# Mutating a minibinder against an AlpA family regulator

The target is an AlpA family transcriptional regulator from Methylobacterium.

Target sequence: MPRSVRTSERPERPALPFAPKGISRLEAARYVGVSVTTFDEMVRERLMPRPKQVGSRVLWDRAQVDLFFEALPEREANQESDEDILARLG

Starting binder sequence: SLRAKIRKVLRRNDKYANFIAKYAKRGDPEAKKILRLLNWLETDLQEILEEAEENPEEAKRDLKGVLLNFKSVLRMLEDFAEEEEEEEEEEEEQ

A model of the two together, with the target as the first chain:
Amino acid sequence: MPRSVRTSERPERPALPFAPKGISRLEAARYVGVSVTTFDEMVRERLMPRPKQVGSRVLWDRAQVDLFFEALPEREANQESDEDILARLG
Amino acid sequence: SLRAKIRKVLRRNDKYANFIAKYAKRGDPEAKKILRLLNWLETDLQEILEEAEENPEEAKRDLKGVLLNFKSVLRMLEDFAEEEEEEEEEEEEQ
């Protein structure tokens, strides 16, 4: 048959503890190369991702932190207002 | 309104994700990175959209940070498109 007409819905597997490698707040700050205080500020400003809750632990996805670092604004501060940025999008 | 601005950014994010997705499906590593960033920014924008009803001041602050990241991603997209155009020109010149 040239095409298969098959749909399947599977129940979710039991949760395994293996998500992307999680790192602590201190480890995330070290990974980025900033102080813990600076890292916290970046998270509050949405320049770094928010943590995940894994059981009783609060962890950051290292791959996410890595990619957010690549998206950080360049040294010269962007002087565009939110409205200027939004106008370019639309 | 603030919610309208957030929805506009979400629509653009989706448009860019659809553009880059075909290159990511082909295995282009830079396209995969850009797509992952757009997916995470979408999650942030949806959270901020919900936040805007109860905490508009915090949502405005959060949107500012997300827009700065989004601007950087647009630059990555521009660099990606320029590299694709250069490769096409080199192939045509042979």

Nothing here is measured in a lab: both the structures and the effect of each mutation are computed predictions.

1. What happens when the binder's Ser72 is changed to Asp? Predicted affinity is lower, so the starting design remains the running best. In helix 3, the serine rests against target Ala71 and hydrogen bonds to its backbone. The variant cannot be placed reliably, but a charged carboxylate, unable to donate a hydrogen bond, may be a poor substitute here.

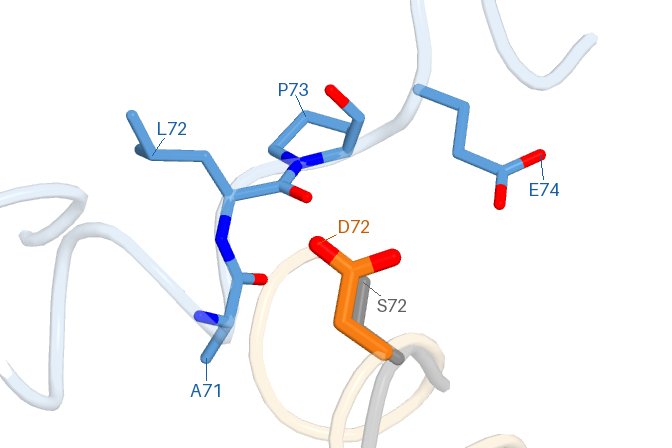
Ser72 to Asp, overlaid on the earlier pose, with the old side chain gray, the new one orange and target Ala71, Leu72, Pro73 and Glu74 blue. Throughout, dashed lines are the polar contacts of just the one model drawn; the description keeps to bonds found in a majority of the models.

2. Does reversing a charge late in helix 3, Glu87 to Lys, matter? The design ranks about the same, and the mutation is set aside. The glutamate has no lasting contact with the target, and the variant's pose is too uncertain to say what lysine does.

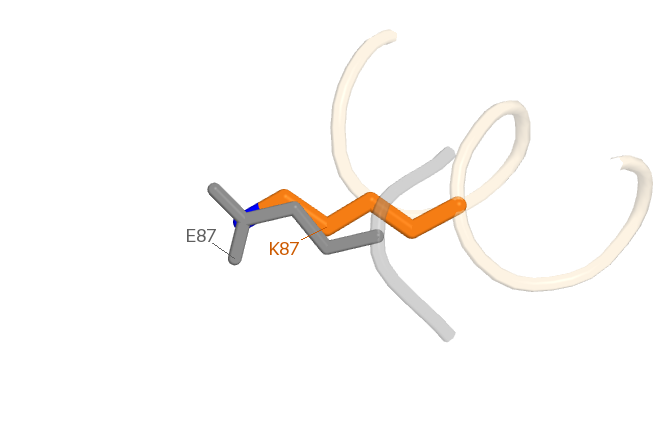
Glu87 to Lys, with no target residue near enough to draw.

3. What about Asp28 to Ser, in a binder loop? It is predicted to be tolerated, with no gain to carry forward. Neither side chain engages the target consistently, which probably explains the indifference.

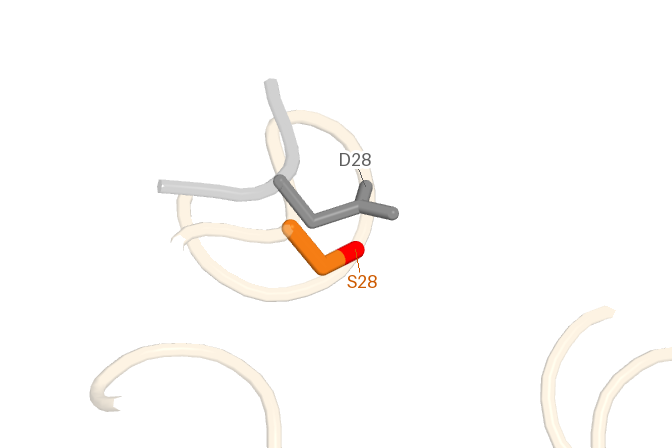
Asp28 to Ser, with no target residue in range.

4. How does Val66 to Ile fare in helix 3? Predicted affinity is essentially unchanged, and valine stays. Both branched side chains lie against target Arg46, and the extra carbon finds no new partner.

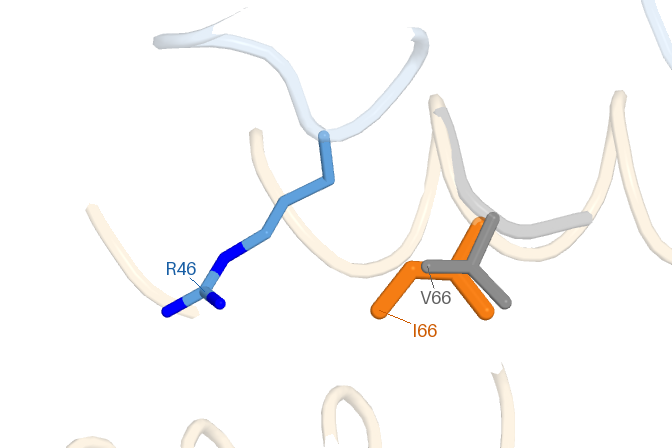
Val66 to Ile beside target Arg46.

5. What comes of Phe70 to Arg in the same helix? The variant ranks level with the running best and is not kept. The phenylalanine only grazes target Leu89, so there seems little to lose. Arginine finds no steady partner, while elsewhere binder Lys33 settles against target Glu70.

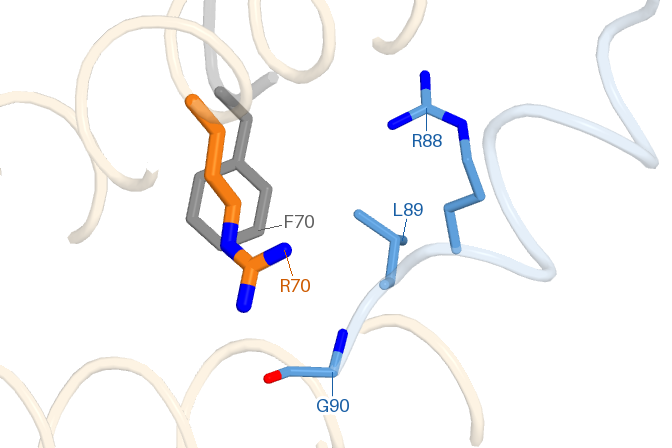
Phe70 to Arg near target Arg88, Leu89 and Gly90.

6. What does Asn69 to Asp do, one position earlier? This mutation is predicted to be damaging and is dropped. The asparagine hydrogen bonds to the backbone of target Arg46 and touches target Leu47 and Ala71. No dependable pose emerges for aspartate, but it would probably bury a charge among nonpolar side chains, paying to shed its water with little in return.

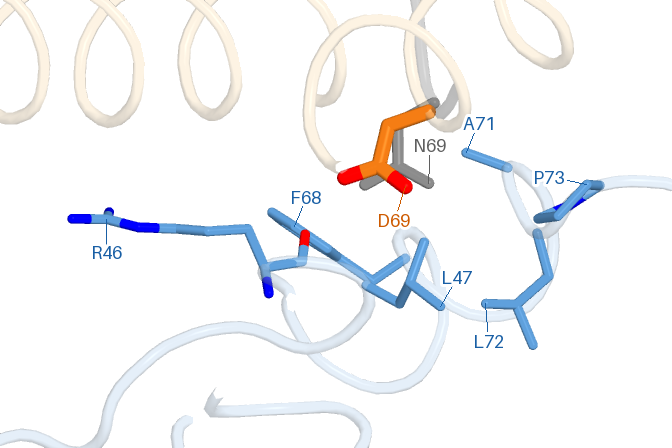
Asn69 to Asp, overlaid on the earlier pose, among target Arg46, Leu47, Phe68 and Ala71.

7. Does Lys71 to Arg, also in helix 3, shift the prediction? The ranking hardly moves, so lysine stays. It touches target Asn78 and forms a salt bridge with target Glu80, while sitting near the like charge of target Arg88. Arginine keeps the positive charge and might keep that balance, though its placement is uncertain.

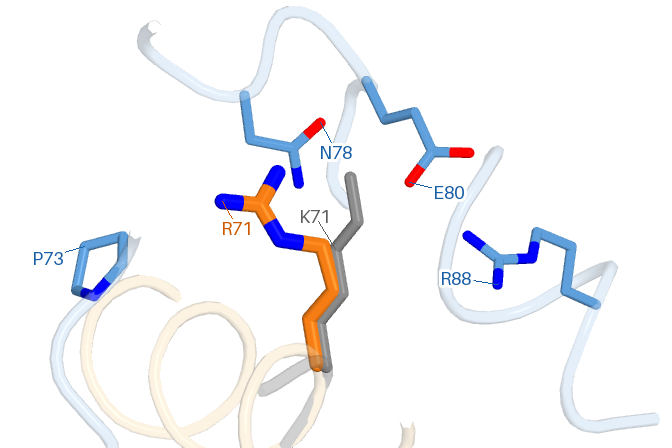
Lys71 to Arg, overlaid on the earlier pose, with target Pro73, Asn78, Glu80 and Arg88.

8. What is the effect of Glu58 to Lys, earlier in helix 3? It is predicted to be tolerated, leaving the running best as it is. The glutamate has no regular partner, whereas lysine brings a positive charge near target Arg46. Binder Lys71 gains packing against target Glu80 and Ile85, and binder Leu67 loses touch with that isoleucine. These shifts may cancel out.

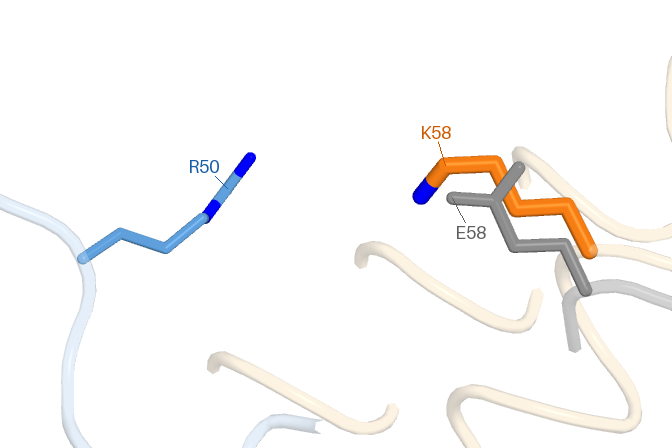
Glu58 to Lys near target Arg50.

9. How does the design respond to Asn69 to Leu? Predicted affinity is higher, and this becomes the running best. Leucine gives up the hydrogen bond to the backbone of target Arg46, keeps target Leu47 and Ala71, and also reaches target Phe68 and Leu72. Elsewhere, binder Lys71 gains packing against target Glu80. Together with step 6, this suggests a hydrophobic pocket where nonpolar contact is worth more than the hydrogen bond. Aspartate's problem is therefore more likely its charge than the missing bond.

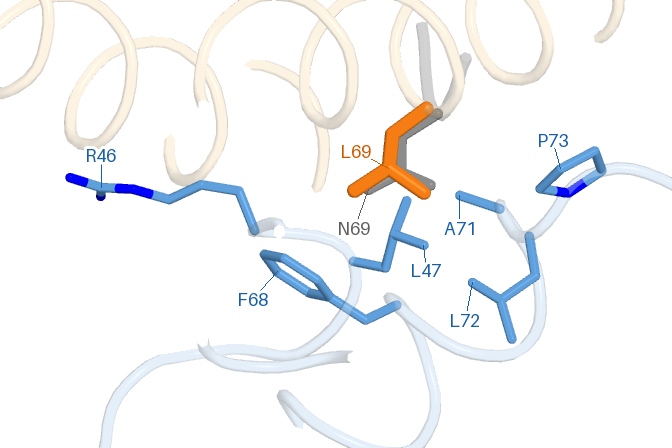
Asn69 to Leu among target Arg46, Leu47, Phe68, Ala71 and Leu72.

10. What follows from Asp44 to Ala in helix 2? Predicted affinity is far lower, and aspartate is retained. It forms a salt bridge with target Arg46 that alanine cannot make. The variant has no trustworthy pose, but the size of the drop suggests that this charge pair anchors the interface.

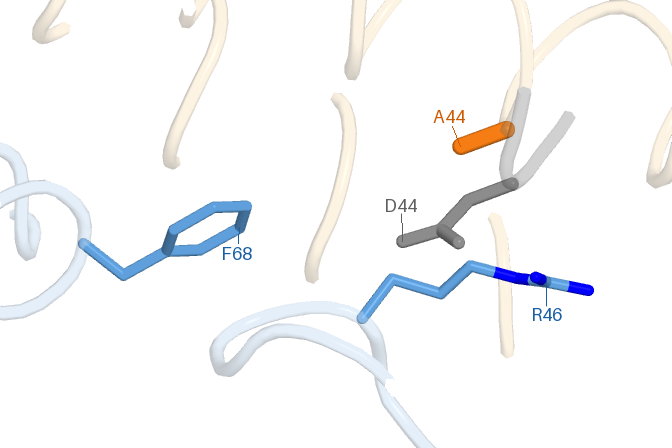
Asp44 to Ala with target Arg46 and Phe68.

11. Where does Ala81 to Gln, in helix 3, leave the design? It ranks about where it did, so alanine stays. Neither residue holds a contact with the target, consistent with a position outside the interface.

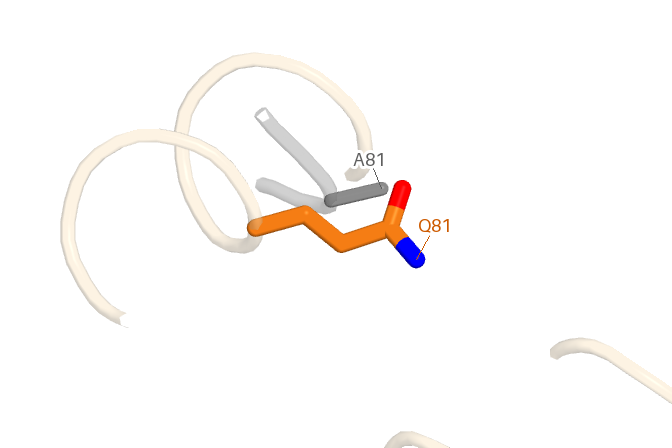
Ala81 to Gln, with no target residue close enough to show.

12. And Gly65 to Tyr, in the same helix? The variant ranks far lower and is discarded. The glycine just brushes target Glu45 and Leu47. Tyrosine yields no reliable pose, so the cause is an inference: the helix may pass too close to the target here to fit a large ring.

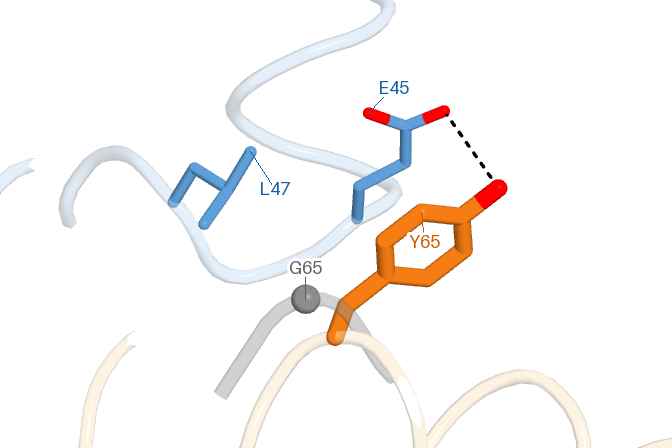
Gly65 to Tyr beside target Glu45 and Leu47.

13. What happens with Trp40 to Leu in helix 2? It is predicted to be advantageous and joins Leu69 in the running best. Tryptophan lies against target Gln64, Leu67 and Phe68, while leucine keeps Gln64 and Phe68. The contacts alone do not explain the gain, though a smaller hydrophobic side chain may let the helix seat more comfortably.

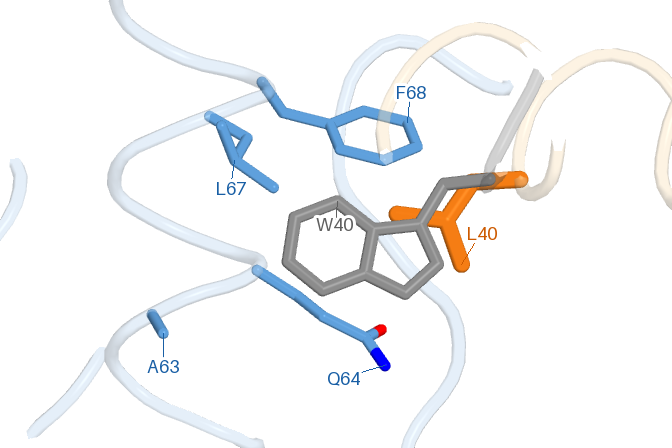
Trp40 to Leu with target Ala63, Gln64, Leu67 and Phe68.

14. Does Asp62 to Glu in helix 3 make a difference? The design ranks higher, and the mutation is carried forward. In the previous running best, aspartate leans on target Arg46 and forms a salt bridge with it. Glutamate keeps both interactions and also bridges to target Arg50. Aspartate makes that bridge too in the starting design, so the longer side chain probably restores a pairing at the edge of its reach.

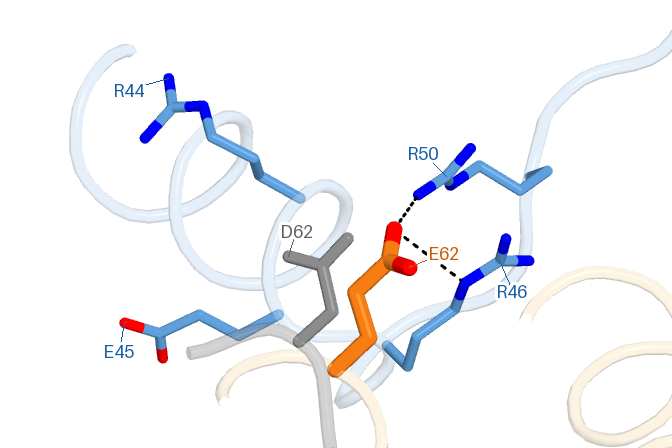
Asp62 to Glu near target Arg44, Glu45, Arg46 and Arg50.

15. How does Lys33 to Arg in helix 2 compare? Predicted affinity is similar, and lysine stays. It touches target Leu67 and Glu70 and forms a salt bridge with the latter, whereas arginine keeps only the leucine contact. Binder Leu41 also meets target Phe68, and binder Lys8 loses its hydrogen bond to the backbone of target Leu86. The salt bridge appears dispensable, or its loss is offset.

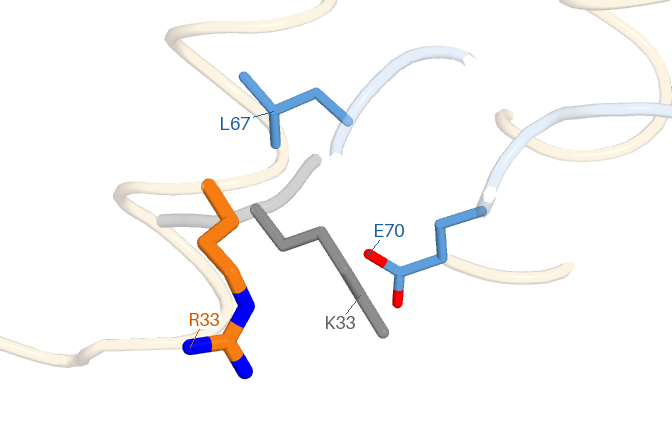
Lys33 to Arg beside target Leu67 and Glu70.

16. What does Leu77 to Met bring to helix 3? It is predicted to be neutral and is not adopted. Neither side chain stays in touch with the target. As in step 15, binder Leu41 picks up target Phe68 and binder Lys8 loses its hydrogen bond to target Leu86, with no evident net effect.

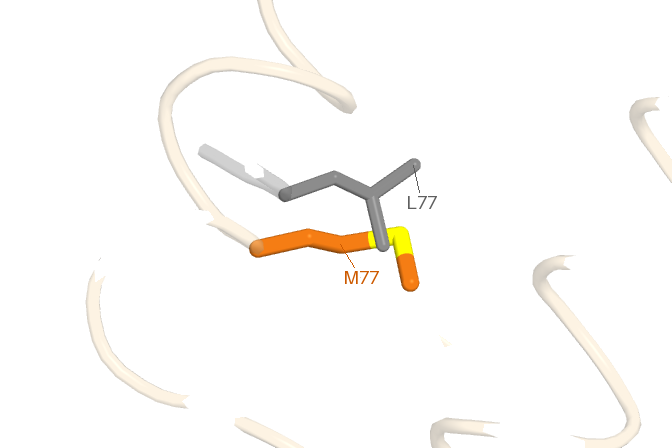
Leu77 to Met, with no target residue within drawing distance.

17. What about Ser72 to Asn? It ranks about the same, so the running best keeps serine. Asparagine preserves the packing and backbone hydrogen bond with target Ala71 and adds a bond to the backbone of target Leu72, while binder Leu41 again meets target Phe68. The additions bring no clear gain. Alongside step 1, this suggests that the site accepts a neutral hydrogen bond donor more readily than an acid.

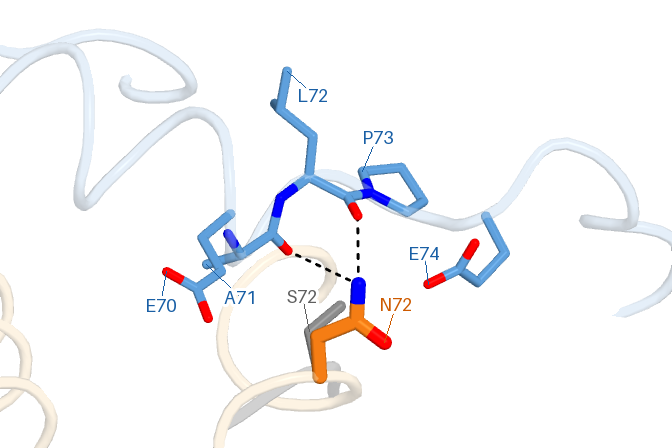
Ser72 to Asn alongside target Glu70, Ala71, Leu72, Pro73 and Glu74.

The overall best design combines Asn69 to Leu, Trp40 to Leu and Asp62 to Glu. It ranks far higher than the start, and its interface is predicted with confidence.

Final binder sequence: SLRAKIRKVLRRNDKYANFIAKYAKRGDPEAKKILRLLNLLETDLQEILEEAEENPEEAKRELKGVLLLFKSVLRMLEDFAEEEEEEEEEEEEQ

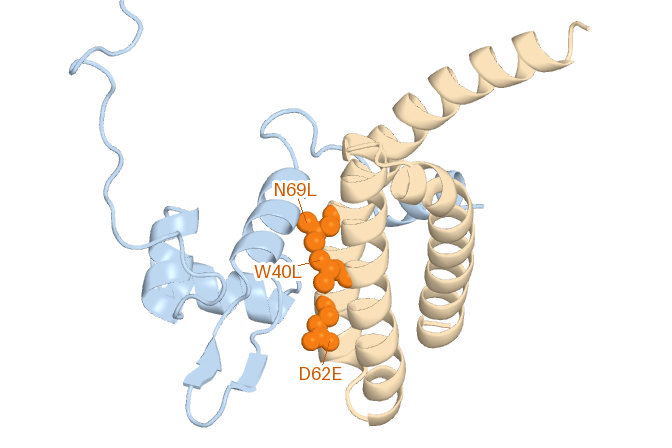
The whole final complex, with the target pale blue, the binder pale orange and the side chains that differ from the start as orange spheres.

The predictions favor a binder that surrounds target Arg46 with acidic side chains. Binder Asp44, Glu47, Glu51 and Glu62 all pair with it, while Ile48 and Val66 lie alongside. Removing the acid at binder position 44 is very costly, and at position 62 glutamate, which also reaches target Arg50, is preferred to aspartate.

They also favor medium-sized hydrophobic residues around target Phe68. Binder Leu69 fits between that ring and target Leu47, Ala71 and Leu72, and leucine outranks tryptophan at binder position 40. At binder position 72, a neutral donor such as serine or asparagine suits the target backbone. In the final model, binder Lys5, Val9, Arg12, Leu67, Phe70 and Leu74 also cover the target helix bearing Ile85, Leu86 and Leu89, although these steps do not establish how much that patch contributes.

The changes to avoid, by these predictions, are aspartate at binder positions 69 and 72, a bulky ring in place of binder Gly65, and the loss of binder Asp44. The mutations tried away from the interface make little difference.